Substitutions in a minibinder modelled against a Limosilactobacillus tail assembly chaperone

The target was a tail assembly chaperone from Limosilactobacillus, possibly a single domain of the protein. Its site was largely helical, with aromatic and aliphatic side chains lying among charged and polar ones. All structures and binding outcomes here were computed, and none was measured.

Target sequence: MMELTVNNKELQLKFNFSSLSLWEEKILDSEGNKQDDAEMFDAIFTGLVQKSPRMLVNIINGGLAYLKNDKPSYSEVFDAVSELMGSEGVDKLAQDLMAELTANGFFKGSMKQWINSIKRQIKGYDKFFKELKKPAKSATPEEKKNYQQMVRRYQLLKDQSKPLLDEFDKMLKDTETTL

Starting binder sequence: QRYFRSLSVYLFFEFMKLFFEELVNGFGKNPKEAIKELKKAFEKYSKEFSFSSERFRKKFEKIVKRLEKEL

The 71-residue binder had an N-terminal loop and three helices. Each variant was built on the current lead, initially the starting design, and compared with it. Substitutions always refer to the binder and were made in groups, so none could be judged alone.

F4Y in the N-terminal loop, with L11Y and F15R in helix 1, was a heavy loser for predicted binding. No reliable pose emerged. Binder F4 had rested on target Q50 and L164, L11 on target S161, and F15 among target Y125, Y154, L157 and K158. Placing a charge in that largely hydrophobic patch may have been costly.

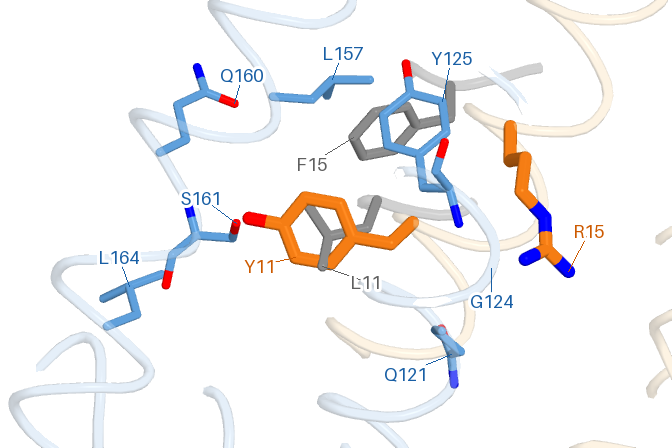
L11Y and F15R near target Y125, L157 and S161, with old side chains gray, new ones orange and target residues blue. Throughout, dashed lines are the polar contacts of just the one model drawn; the text follows the consensus of the predictions, so the two can differ.

In the modelled complex, the variant with E21D in helix 1 and Y45F and F49Y in helix 2 bound about as favorably as the current lead, which was retained. Binder D21 kept the salt bridge to target R153. Without its hydroxyl, binder F45 lost the hydrogen bond to target E131 and moved from F128 toward G124 and Y125, while binder Y49 exchanged target Y125 for K127.

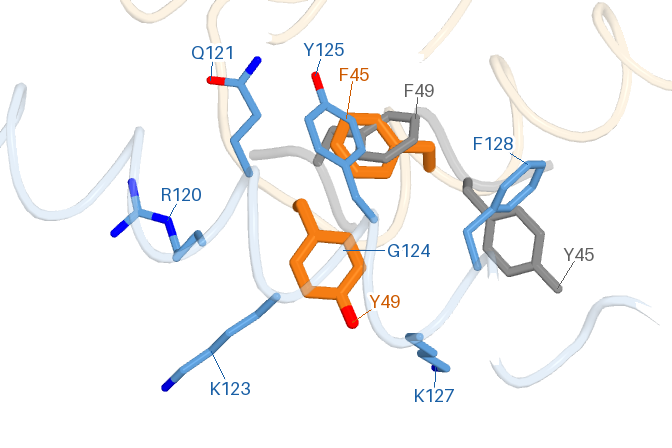
F49Y and Y45F beside target G124, Y125, K127 and F128.

Predicted affinity after F15W, E21Q and E48D improved, and this variant became the current lead. Binder W15 kept target Y125 but left Y154, L157 and K158 for F128 and F129, an aromatic cluster that plausibly suited the broader indole ring. Binder Q21 hydrogen-bonded to target R153 in place of the salt bridge, and D48 in helix 2 preserved the salt bridge to target K127. Binder L11 also gained packing against target Q121 and L157.

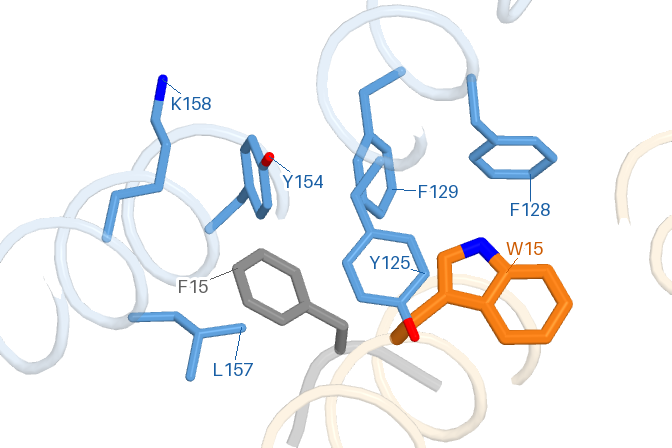
F15W among target Y125, F128, F129 and Y154.

With L18I, F49M and R55K engineered in, the binder was predicted to be a looser partner, and the variant was dropped. Binder I18 added target M150 to its contacts, and K55 in helix 3 formed salt bridges with target D29 and E39. Binder M49, however, gave up target G124, Y125 and F128 for Q121, suggesting that a flat ring fitted this surface better.

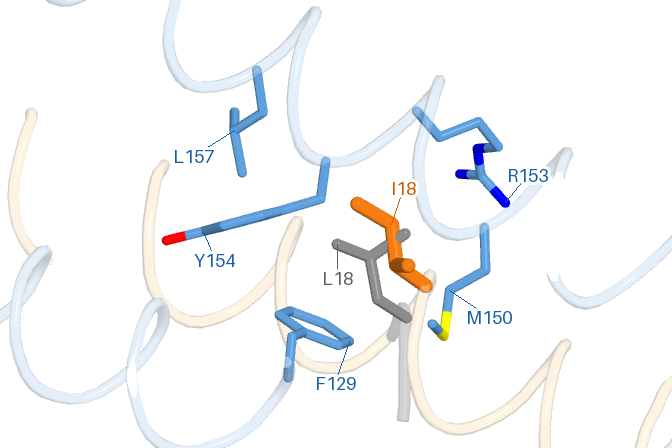
L18I against target F129, M150, R153 and Y154.

With F19Y, E22D and F49K, computed binding went down sharply. Binder Y19 still lay against target F128 and L132, but the shorter D22 kept target M150 without reaching Y147. Binder K49 found no stable contact, probably because a flexible, charged chain was a poor match for the aromatic surface that phenylalanine had covered.

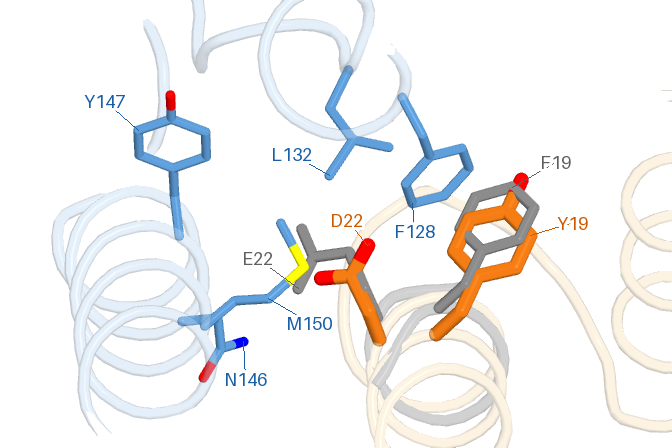
E22D and F19Y near target F128, L132, Y147 and M150.

The combination of F4T, F12T and E22W was predicted to lose a great deal of affinity. Binder T4 retained the backbone hydrogen bond to target Q50 but lost the ring's packing on Q50 and L164. In helix 1, T12 gained hydrogen bonds to target Q121 and Y125, and W22 added target L132. These gains may not have offset the lost packing.

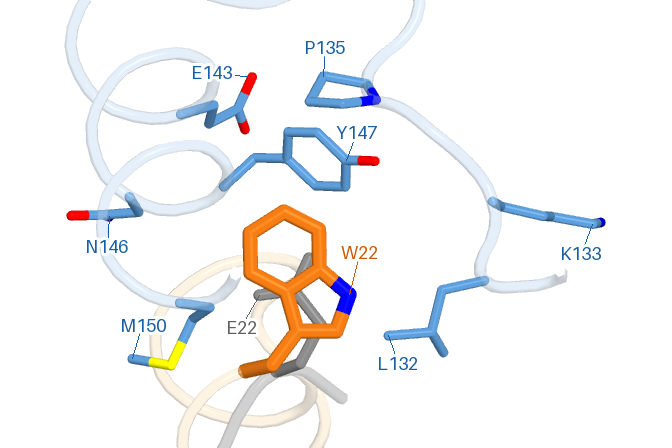
E22W beside target L132, Y147 and M150.

In the modelled complex, the F12M and E22V variant bound far less favorably than the current lead. Binder F12 had only grazed target Q121 and Y125, whereas M12 made a hydrogen bond to Y125 involving the backbone. The short, branched V22 lost target Y147, and binder W15 lost target F129, suggesting a poorer seat for helix 1.

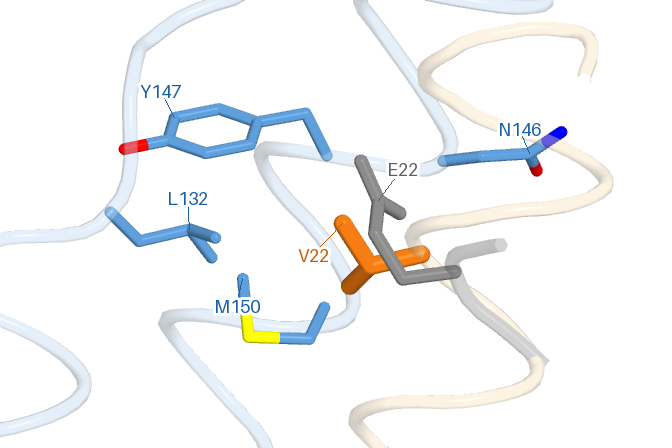
E22V near target Y147 and M150.

Predicted affinity after F4A, Y45E and K62L was greatly reduced, and the complex could not be placed with confidence. The substitutions removed the ring that lay on target Q50 and L164, put an acid where tyrosine had met target F128 and the acidic E131, and eliminated helix 3's partner for a salt bridge with target E31. Any of these could have contributed.

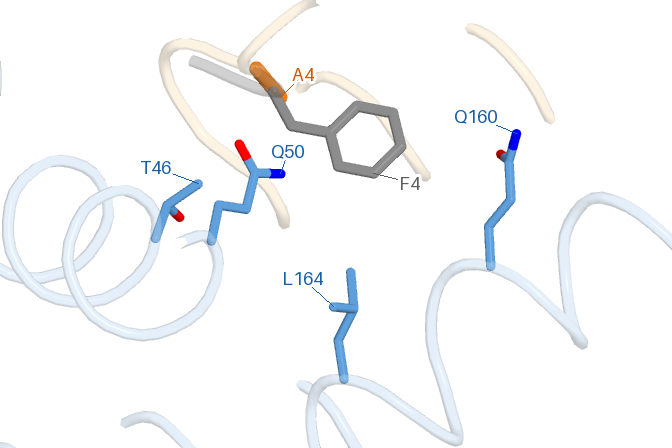
F4A near target T46, Q50 and L164.

Given R5Q, Y10F and G26A, the binder was expected to be a much looser partner. Its loop residue R5 had hydrogen-bonded to the backbone of target L28 and D29, whereas Q5 only brushed target D42, A43 and T46. In helix 1, F10 lost both the hydrogen bond to target Q160 and the packing on L157, while position 26 stayed peripheral. The lost polar anchors offered a plausible explanation.

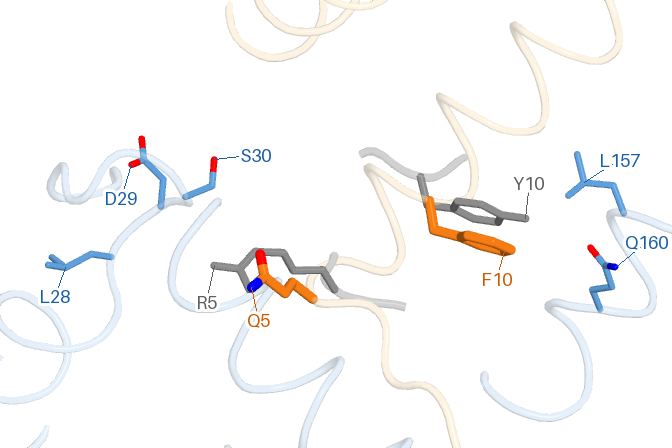
R5Q and Y10F with target L28, D29, S30, L157 and Q160.

With W15F and Y45F, computed binding went down. The restored binder F15 returned to target Y154, L157 and K158, abandoning F128 and F129, and binder F45 kept target F128 but could not hydrogen-bond to E131. Because Y45F had appeared earlier in a neutral variant, the loss of tryptophan was the likelier cause.

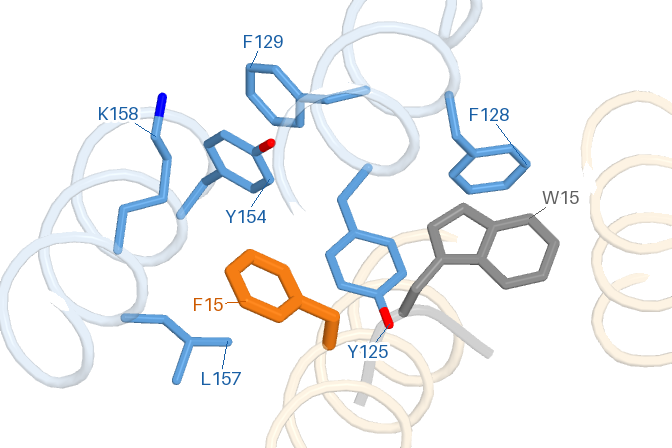
W15F among target Y125, F128, F129 and Y154.

The pair E22D and Y45F was a heavy loser for predicted binding. Binder D22 moved from target Y147 and M150 to L132, and F45 lay on target Y125 and F128 without the bond to E131. Binder W15 and L18 both lost target F129, so the change seemed to disturb the hydrophobic center of the interface.

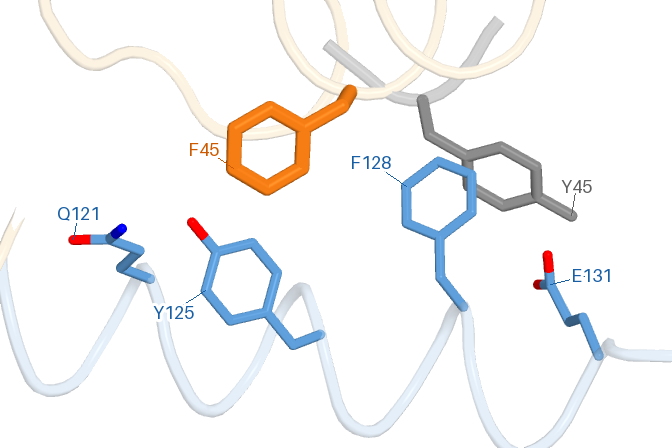
Y45F near target Y125, F128 and E131.

In the modelled complex, the F19M, E22Y and A41L variant bound less favorably than the current lead. Binder M19 exchanged target L132 for F129 and M150, while Y22 picked up target L132 and a hydrogen bond to the K133 backbone. In helix 2, L41 stayed on target F128. These contacts did not explain the decline, although binder L7 and L11 lost target I118 and Q121, respectively.

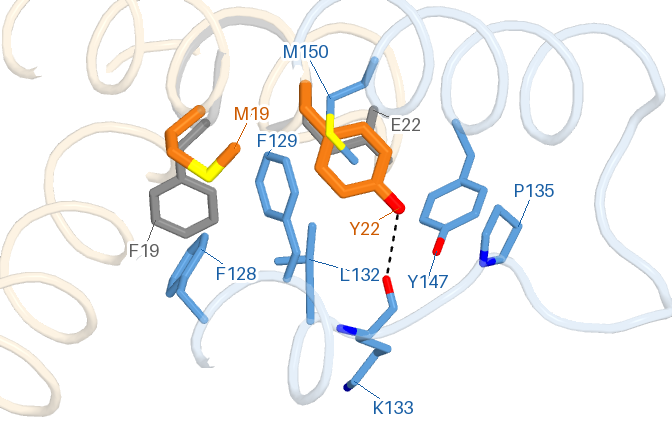
E22Y and F19M with target F128, L132, K133 and M150.

Predicted affinity after S6A, F19Y and E22R was greatly reduced, and the pose shifted. Binder R22 left target Y147 and M150 for L132, P135 and the K133 backbone, while Y19 lost target F128 and scarcely reached L132. Loop position 6 made little contact before or after, but binder Y3 came away from target Q50, S52 and P53.

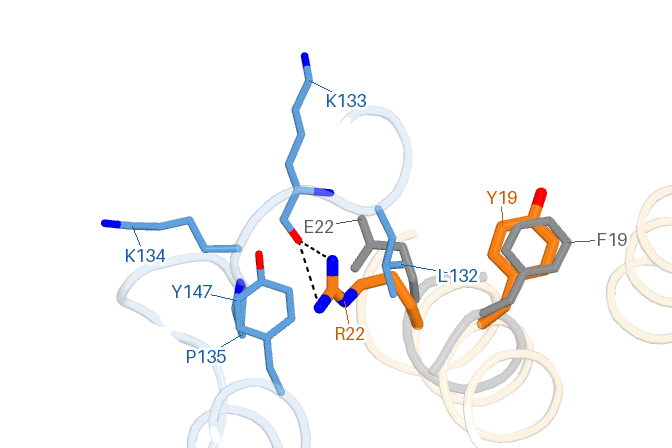
E22R and F19Y near target L132, K133, P135 and Y147, with the old binder laid onto the new pose.

With F19N, F51I and R55N introduced, the target was predicted to find the binder a far looser partner. The small, polar N19 lost target L132 and barely met F128, probably leaving a hydrophobic surface poorly covered. Binder I51, in the loop after helix 2, made no lasting contact, and N55 kept target E39 while adding a hydrogen bond to the K34 backbone.

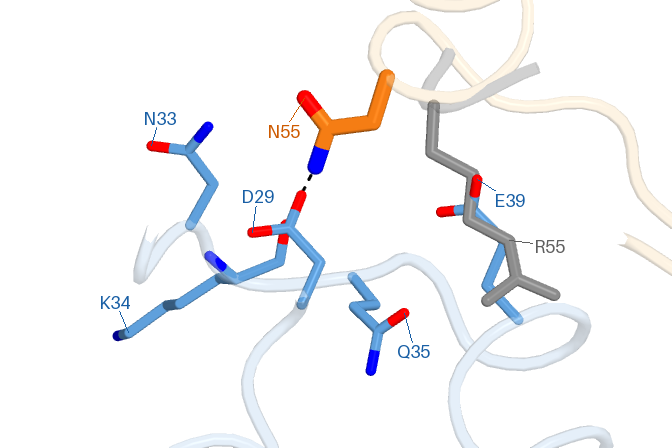
R55N near target K34 and E39, with the old binder laid onto the new pose.

With Y3K and F12L, computed binding went up, and this variant became the current lead. Binder K3 only skimmed target Q50, S52 and P53, where tyrosine had packed, and L12 gained a backbone-mediated hydrogen bond to target Y125. M12 had made that bond in a losing variant, so it was not a sufficient explanation. New packing of binder Y45 on target K127 and E131, and of binder F51 on target S117, may have helped.

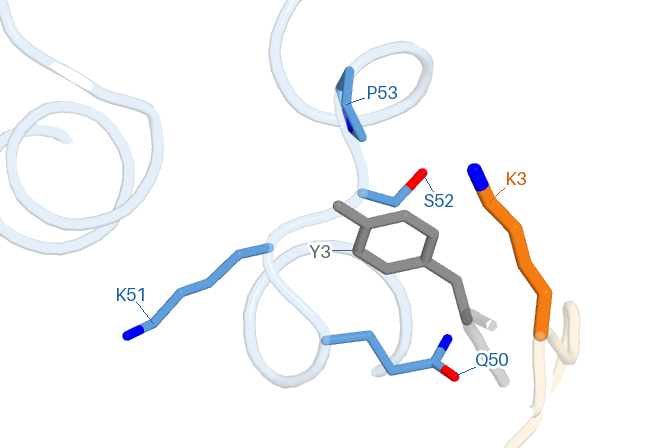
Y3K beside target Q50, S52 and P53.

W15F together with E22Y proved a heavy loser for predicted binding. Binder F15 again gave up target F128 and F129, and binder L11 lost target Q121 and L157. Binder Y22 added target L132, N146 and a hydrogen bond to the K133 backbone, but these contacts at the edge apparently could not replace the central ones.

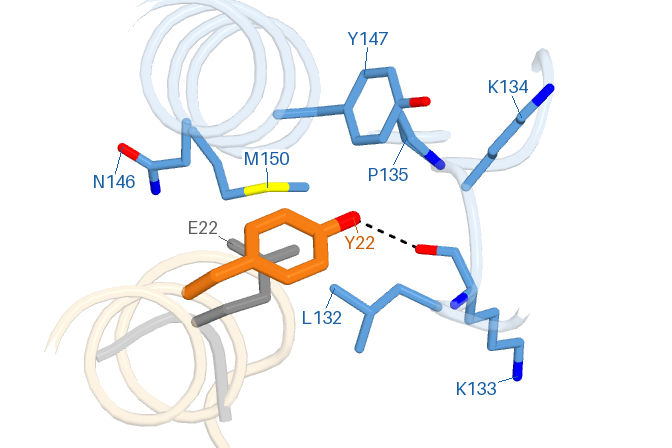
E22Y among target L132, K133, N146, Y147 and M150.

In the modelled complex, the L7Y, L18I and F19M variant bound far less favorably than the current lead. At the start of helix 1, Y7 kept target W114 and I118 and hydrogen-bonded to S161, but no longer packed on T46. Binder I18 lost target F129 and Y154, M19 lost target L132, and W15 lost target F129, which suggested weaker hydrophobic packing along the helix.

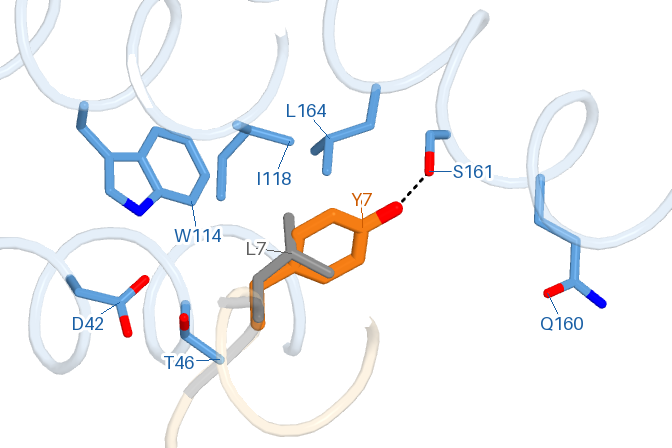
L7Y near target T46, W114, I118 and S161.

The best design overall carried Y3K, F12L, F15W, E21Q and E48D. It was predicted to bind far better than the starting design, with a confidently modelled interface.

Final binder sequence: QRKFRSLSVYLLFEWMKLFFQELVNGFGKNPKEAIKELKKAFEKYSKDFSFSSERFRKKFEKIVKRLEKEL

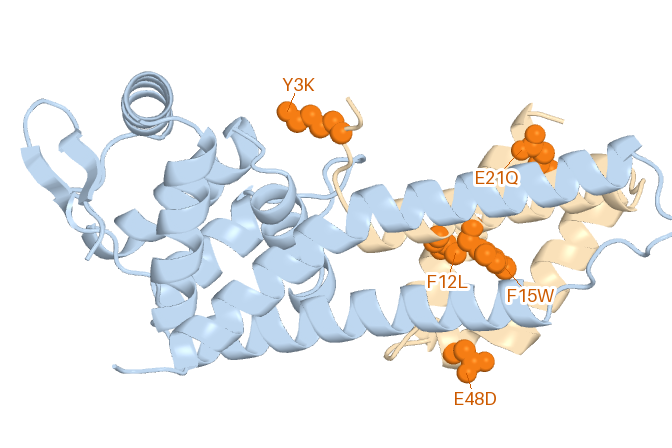
The final complex, with the target pale blue, the binder pale orange and side chains that differ from the start shown as orange spheres.

The predictions favored a binder with a continuous hydrophobic face on helix 1. This meant leucine at position 7 against target T46, W114 and I118, leucine at 11 against target Q121, I122 and L157, tryptophan at 15 against target Y125, F128 and F129, leucine at 18 against target F129, M150 and Y154, and phenylalanine at 19 against target F128 and L132. Aromatic rings at binder positions 4, 45 and 49 extended the packing, whereas positions 3 and 12 did not need them.

Around this face, the predictions favored binder R5 reaching the target L28 backbone, a polar partner at 21 for target R153, glutamate at 22 along target Y147 and M150, an acid at 48 for target K127, and basic residues at 55, 59 and 62 for target D36, D42 and E31. With the caution that no substitution was isolated, they argued against shrinking binder F4 or W15, replacing F19 or E22, putting charge at 15 or 49, and trading central packing for extra contacts at the rim.